# A minibinder for a gamma-glutamylcyclotransferase family protein

The target is a gamma-glutamylcyclotransferase family protein from an unclassified Rhizorhapis.

Target sequence: MTDPDLLFVYGSLRRSSDHPMAATLASGADYVGTATTQGALYRIDWYPGLVRTDDPGSVVNGDLFHLHSPENLLPLLDDYEECTNRFPQPHEYRREVTMVRCNGMNLSAWAYYYNHPVTSDMTLIWHNV

Starting binder: NAFKEAVIKLLRGVIPRSRRHDVYETAAILERDLAIAEGTDSPETLQEIDEFVSAIGKLLAPV

All structures and binding outcomes here are computer predictions, not measurements.

## A35->E + L59->Q

The predicted affinity of this design comes out behind that of the starting binder, the initial template. A35, in helix 2, has no lasting target contact, while L59, in helix 3, rests against the target's P20. Both become polar, but the complex is too uncertain to show which matters.

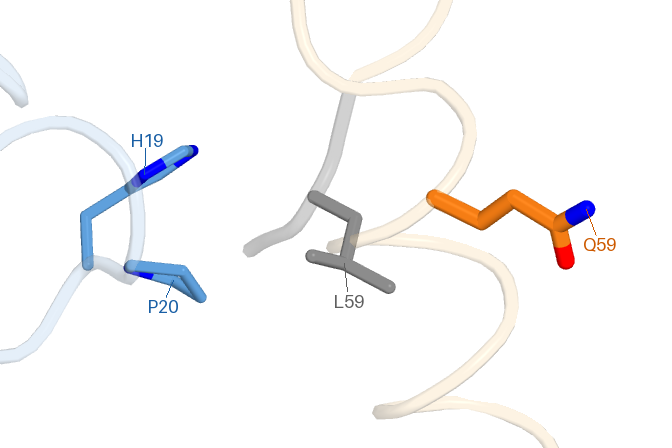
L59->Q near target H19 and P20, overlaid on the earlier pose, with the old side chain gray, the new one orange and target residues blue. These views use one predicted model apiece and draw its polar contacts as dashes; a bond that most other predictions lack is treated as absent in the text.

## I8->V + D22->E + L59->Q

This variant keeps its predicted affinity, and the template stands. Position 8 in helix 1 and loop position 22 stay off the interface. Q59 retains the contact with target P20, and its backbone hydrogen-bonds to target H19 and Y80. Glutamine can evidently be accommodated here.

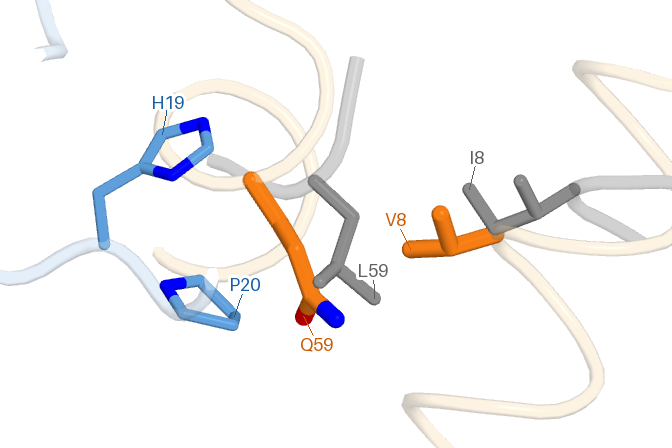
L59->Q and I8->V, with target H19 and P20.

## K58->L + L59->V + L60->M

When these helix 3 mutations enter the template, predicted binding is weakened. Leucine cannot reproduce K58's salt bridge to target D18, and the other changes reshape side chains that lie against target P20 and W46. With no reliable placement of the binder, these remain only possible causes.

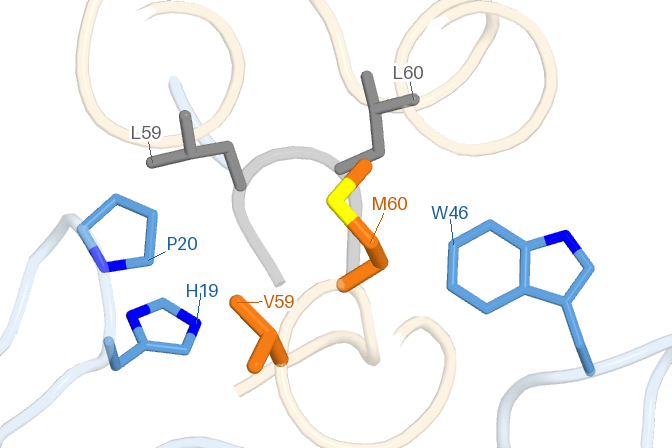
L60->M and L59->V beside target H19, P20 and W46.

## D22->E + V23->L + L59->Q

The computed verdict is greatly improved binding, and this design becomes the template. Q59 still touches target P20, but now hydrogen-bonds to the backbone of target D18, which a leucine side chain cannot do, and bonds through its own backbone to target H19. In helix 1, L10, V14 and R17 close onto the target's W46, while R12 loses its links to target D79 and E82.

Neither loop position, 22 or 23, contacts the target. Since D22->E and L59->Q bring no gain alongside I8->V, L23 may help by repositioning helix 1, although it is never tested alone.

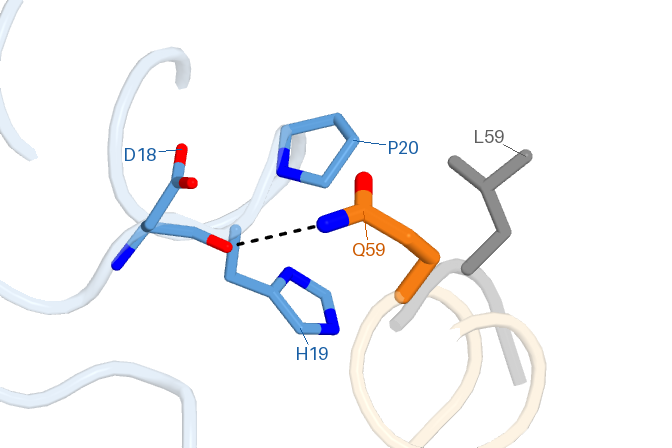
L59->Q with target D18, H19 and P20.

## H21->Y + P62->L

The predicted affinity falls far behind the template's. H21, in helix 1, lies against target Y80 and hydrogen-bonds to E82. P62, in the C-terminal tail, meets target Y47 and Y93 and bonds through its backbone to S12. The variant has no dependable pose; a larger ring at 21 or the loss of proline's rigidity could be responsible.

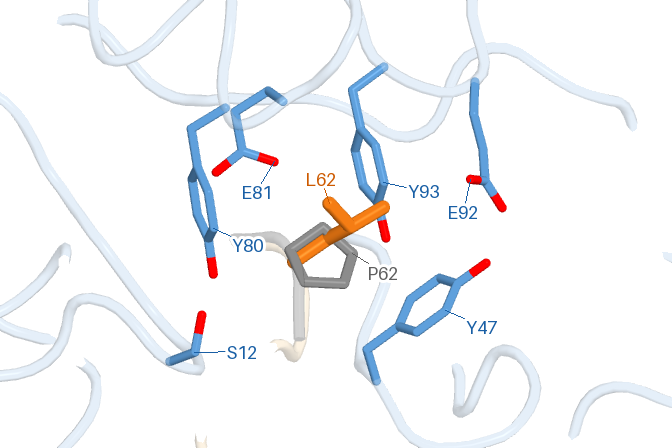
P62->L among target S12, Y47, Y80, E81, E92 and Y93.

## V14->Y + P62->S + V63->E

This design loses much of its predicted affinity, and its binding geometry is unresolved. In the template, V14 touches target W46, while the terminal V63 nestles among target Y10, P48 and Y93, with backbone bonds to G11 and E81. A carboxylate probably suits those ring-shaped neighbors poorly, but the bulkier Y14 and more flexible S62 may also contribute.

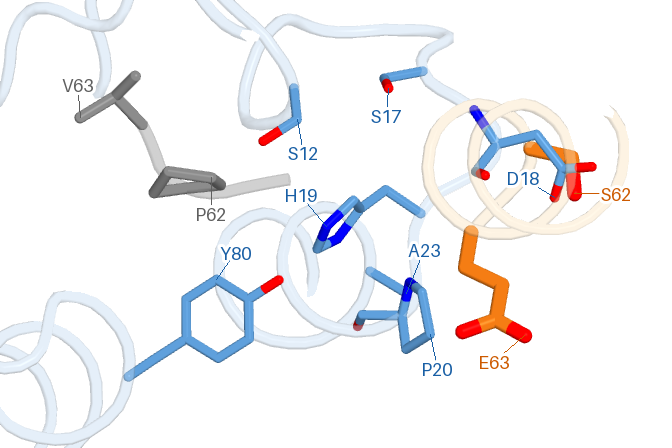
V63->E and P62->S overlaid on the earlier pose, near target S12, H19, P20 and Y80.

## G13->A + P62->D

With these mutations in the template, modelled binding is severely weakened. G13, in helix 1, only grazes target W46, and A13 makes no lasting contact. The binder adopts a different pose, with D62 forming a salt bridge to target R14 and touching N61, in place of proline's contacts with Y47 and Y93. That charge pair apparently cannot make up for the original fit.

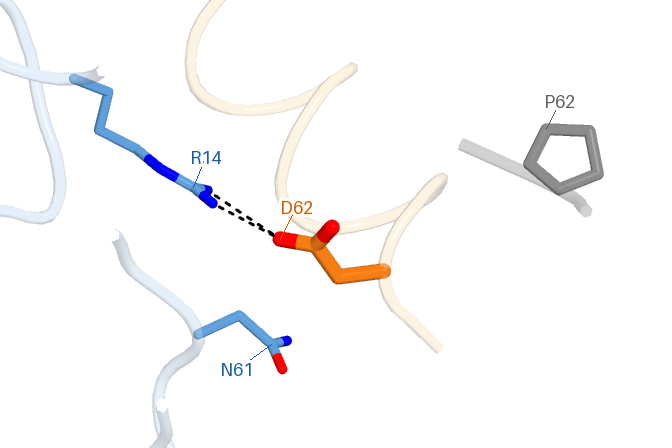
P62->D with target R14 and N61, the old binder overlaid on the new pose.

## K58->F + V63->L

The predicted verdict is much worse binding. In this template K58 only brushes target H19 and W46, whereas V63 is closely surrounded. Leucine is still hydrophobic, but longer and differently branched, so it may not fit valine's place. The unsettled structure leaves open the role of F58.

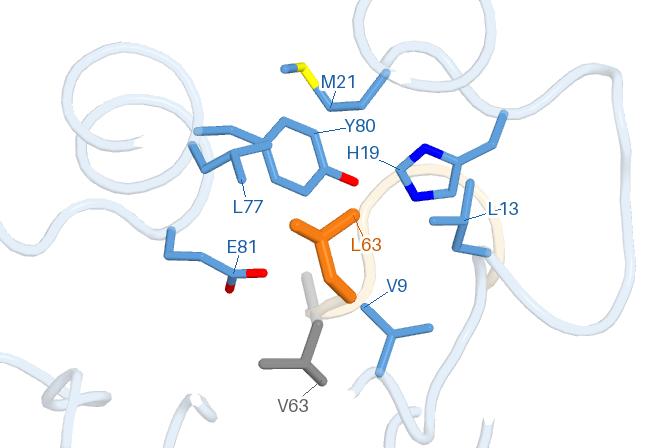
V63->L near target V9, L13, H19, Y80 and E81.

## I8->V

The predicted affinity comes out even with the template's, and the mutation is not kept. Neither residue engages the target from this helix 1 position, so removing a methyl group seems to matter little.

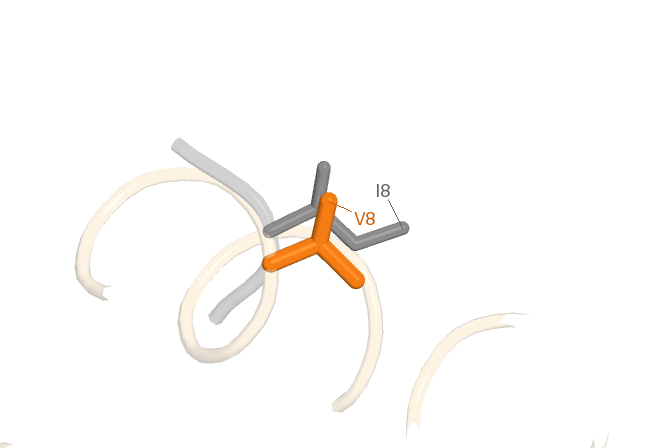
I8->V, with no target residue close enough to draw.

## L10->I + G57->I + A61->E

This variant loses predicted affinity despite forming new contacts. I57, in helix 3, leans on target W46 where glycine offered a backbone hydrogen bond, and I10 has a looser hold on W46 than leucine did. In the tail, E61 keeps alanine's backbone bonds to target S12, H19 and Y80 while pressing against S12, W46, Y47 and P48. Enclosing a charge without a partner may cost more than the added contact returns, though no single mutation can be blamed.

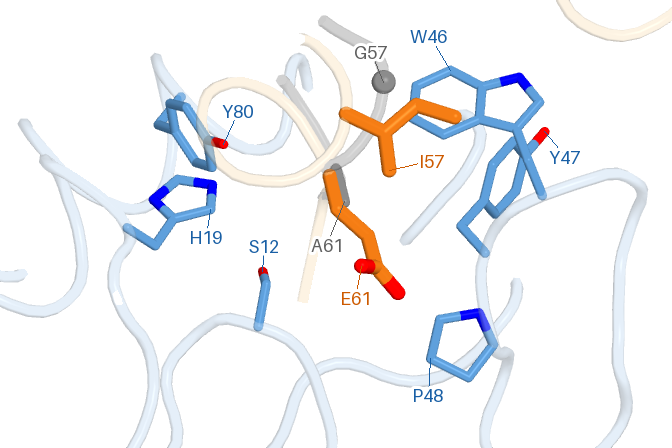
A61->E and G57->I with target S12, H19, W46, Y47, P48 and Y80.

## F52->H

When F52->H is introduced, predicted binding is improved, and the design becomes the template. Neither ring at this helix 3 position holds a contact with the target, so the interface does not explain the gain. An effect on the binder's own fold is possible.

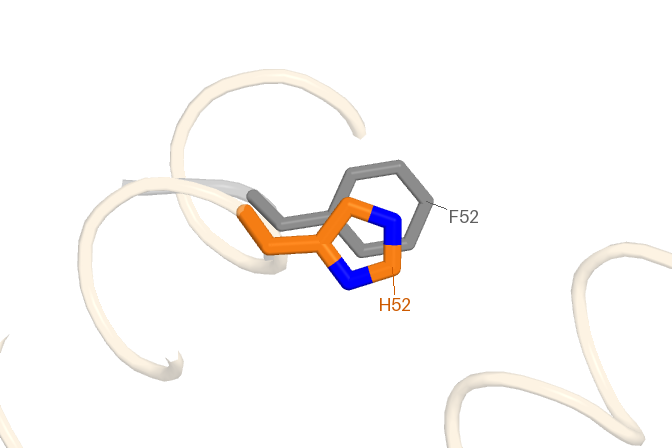
F52->H, with no target residue within drawing range.

## K9->E + K58->S + V63->L

The computed verdict is far worse binding, with no trustworthy pose. K9, in helix 1, forms a salt bridge with target D45, which glutamate would be expected to repel. S58 shortens a peripheral side chain, and L63 again enlarges the terminal residue. Both the charge reversal and the altered terminus are plausible causes.

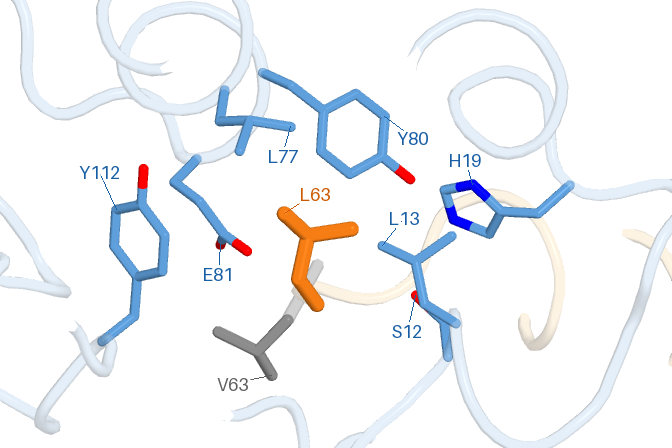
V63->L near target S12, L13, Y80, E81 and Y112.

## P16->G + Q47->R

The predicted affinity comes out ahead, making this the new template. Position 16 in helix 1 and position 47 in helix 3 stay clear of the target, but the binder's H21 now also rests against target E82. Replacing proline may let the end of helix 1 settle differently, although the mutations are not tested separately.

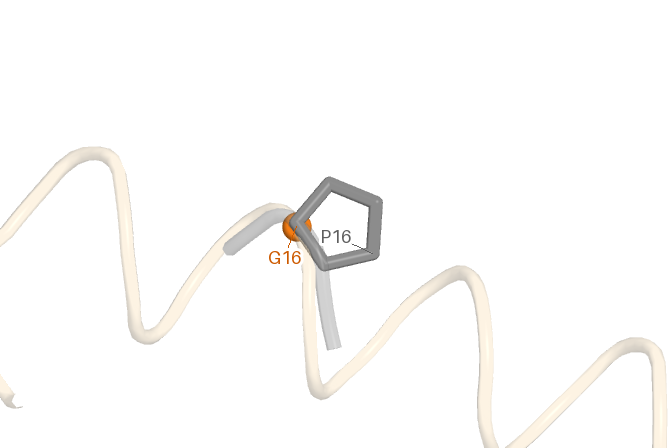
P16->G, with no target residue near enough to show.

## A61->H

This variant loses a great deal of predicted affinity. H61 touches target W46 and Y47 and keeps its backbone bond to S12, but gives up those to H19 and Y80. Hydrogen bonds also vanish between binder G57 and target W46, Q59 and target D18, and P62 and target S12. The ring appears to displace the surrounding chain, and new contacts at V63 do not compensate.

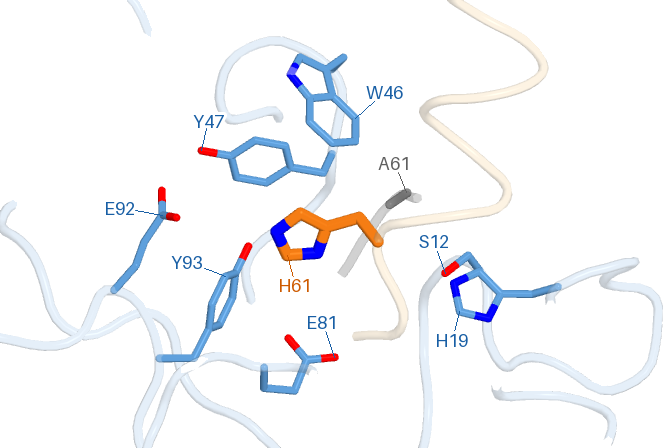
A61->H among target S12, H19, W46, Y47, E81 and Y93.

## H21->R + K58->E + A61->H

When these mutations are introduced, predicted binding is sharply weakened. R21 trades the hydrogen bond to target E82 for a salt bridge with D79, but approaches the positively charged target R86. E58 remains peripheral. H61 keeps alanine's backbone bonds this time, yet binder Q59 and P62 again lose their bonds to target D18 and S12. That recurring loss suggests that a large residue at 61 disturbs its neighbors.

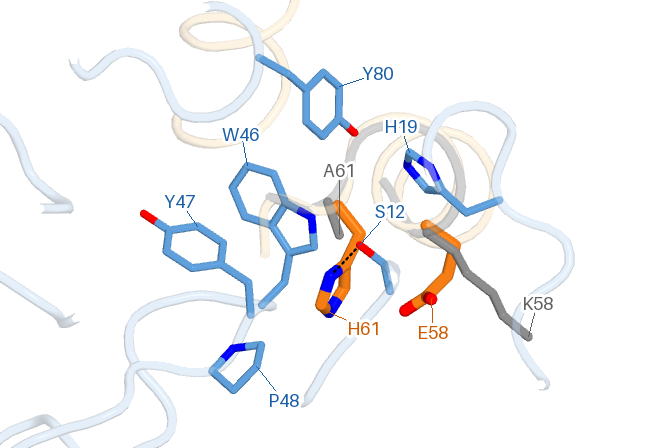
A61->H and K58->E with target S12, H19, W46, Y47, P48 and Y80.

## G57->A

The computed verdict is steady binding, and the template is retained. Alanine preserves the backbone hydrogen bond to target W46 and adds contact with that residue. There seems to be room for a methyl group, but little reward for it.

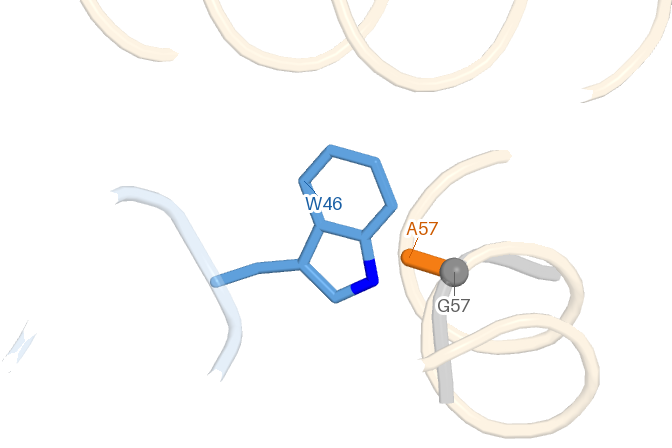
G57->A beside target W46.

## Y24->F + R47->E

The predicted affinity comes out level with the template's, so neither mutation is kept. Position 24 in helix 2 loses a hydroxyl and position 47 reverses its charge, both away from the interface. This tolerance hints that arginine's charge was not behind the earlier gain.

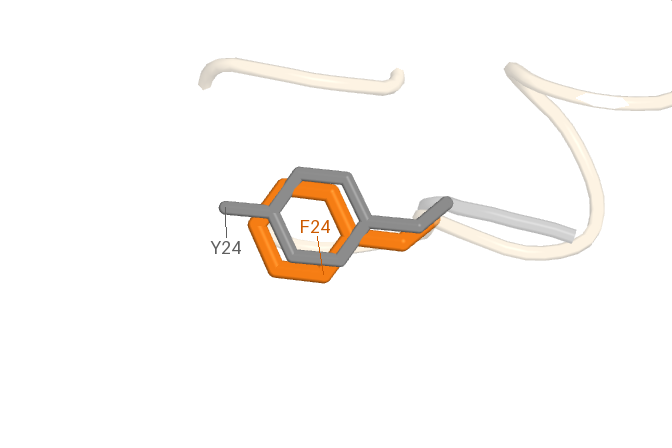
Y24->F, with no target residue close enough to appear.

## The resulting binder

The best design carries P16->G + D22->E + V23->L + Q47->R + F52->H + L59->Q. It has a confidently modelled interface and is predicted to bind far better than the starting binder.

Final binder: NAFKEAVIKLLRGVIGRSRRHELYETAAILERDLAIAEGTDSPETLREIDEHVSAIGKQLAPV

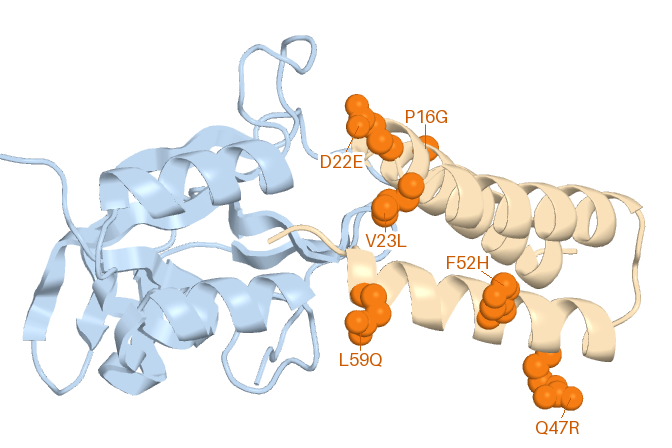
The final complex, with the target pale blue, the binder pale orange and side chains that differ from the start as orange spheres.

## What the target wants

The predictions favor a compact C-terminal tail whose backbone can hydrogen-bond to target G11, S12, H19, Y80 and E81. That means small alanine at 61, proline at 62 against target Y47 and Y93, and valine at 63 among target Y10, P48 and Y93. Histidine at 61 is unfavorable even alone. Every design that replaces P62 or V63 fares much worse, though always with other mutations present. Just before the tail, glutamine at 59 reaches the backbone of target D18, and glycine or alanine suits 57.

Helix 1 supplies the other side of the interface. The favored arrangement puts aliphatic L10 and V14, together with R17, against target W46, and pairs K9 with target D45 and R17, R20 and H21 with target E82. Away from the target, G16, E22, L23 and H52 accompany predicted gains, but only H52 is tested alone. The predictions argue against bulk or negative charge in the tail, and against adding contacts at the expense of its backbone hydrogen bonds.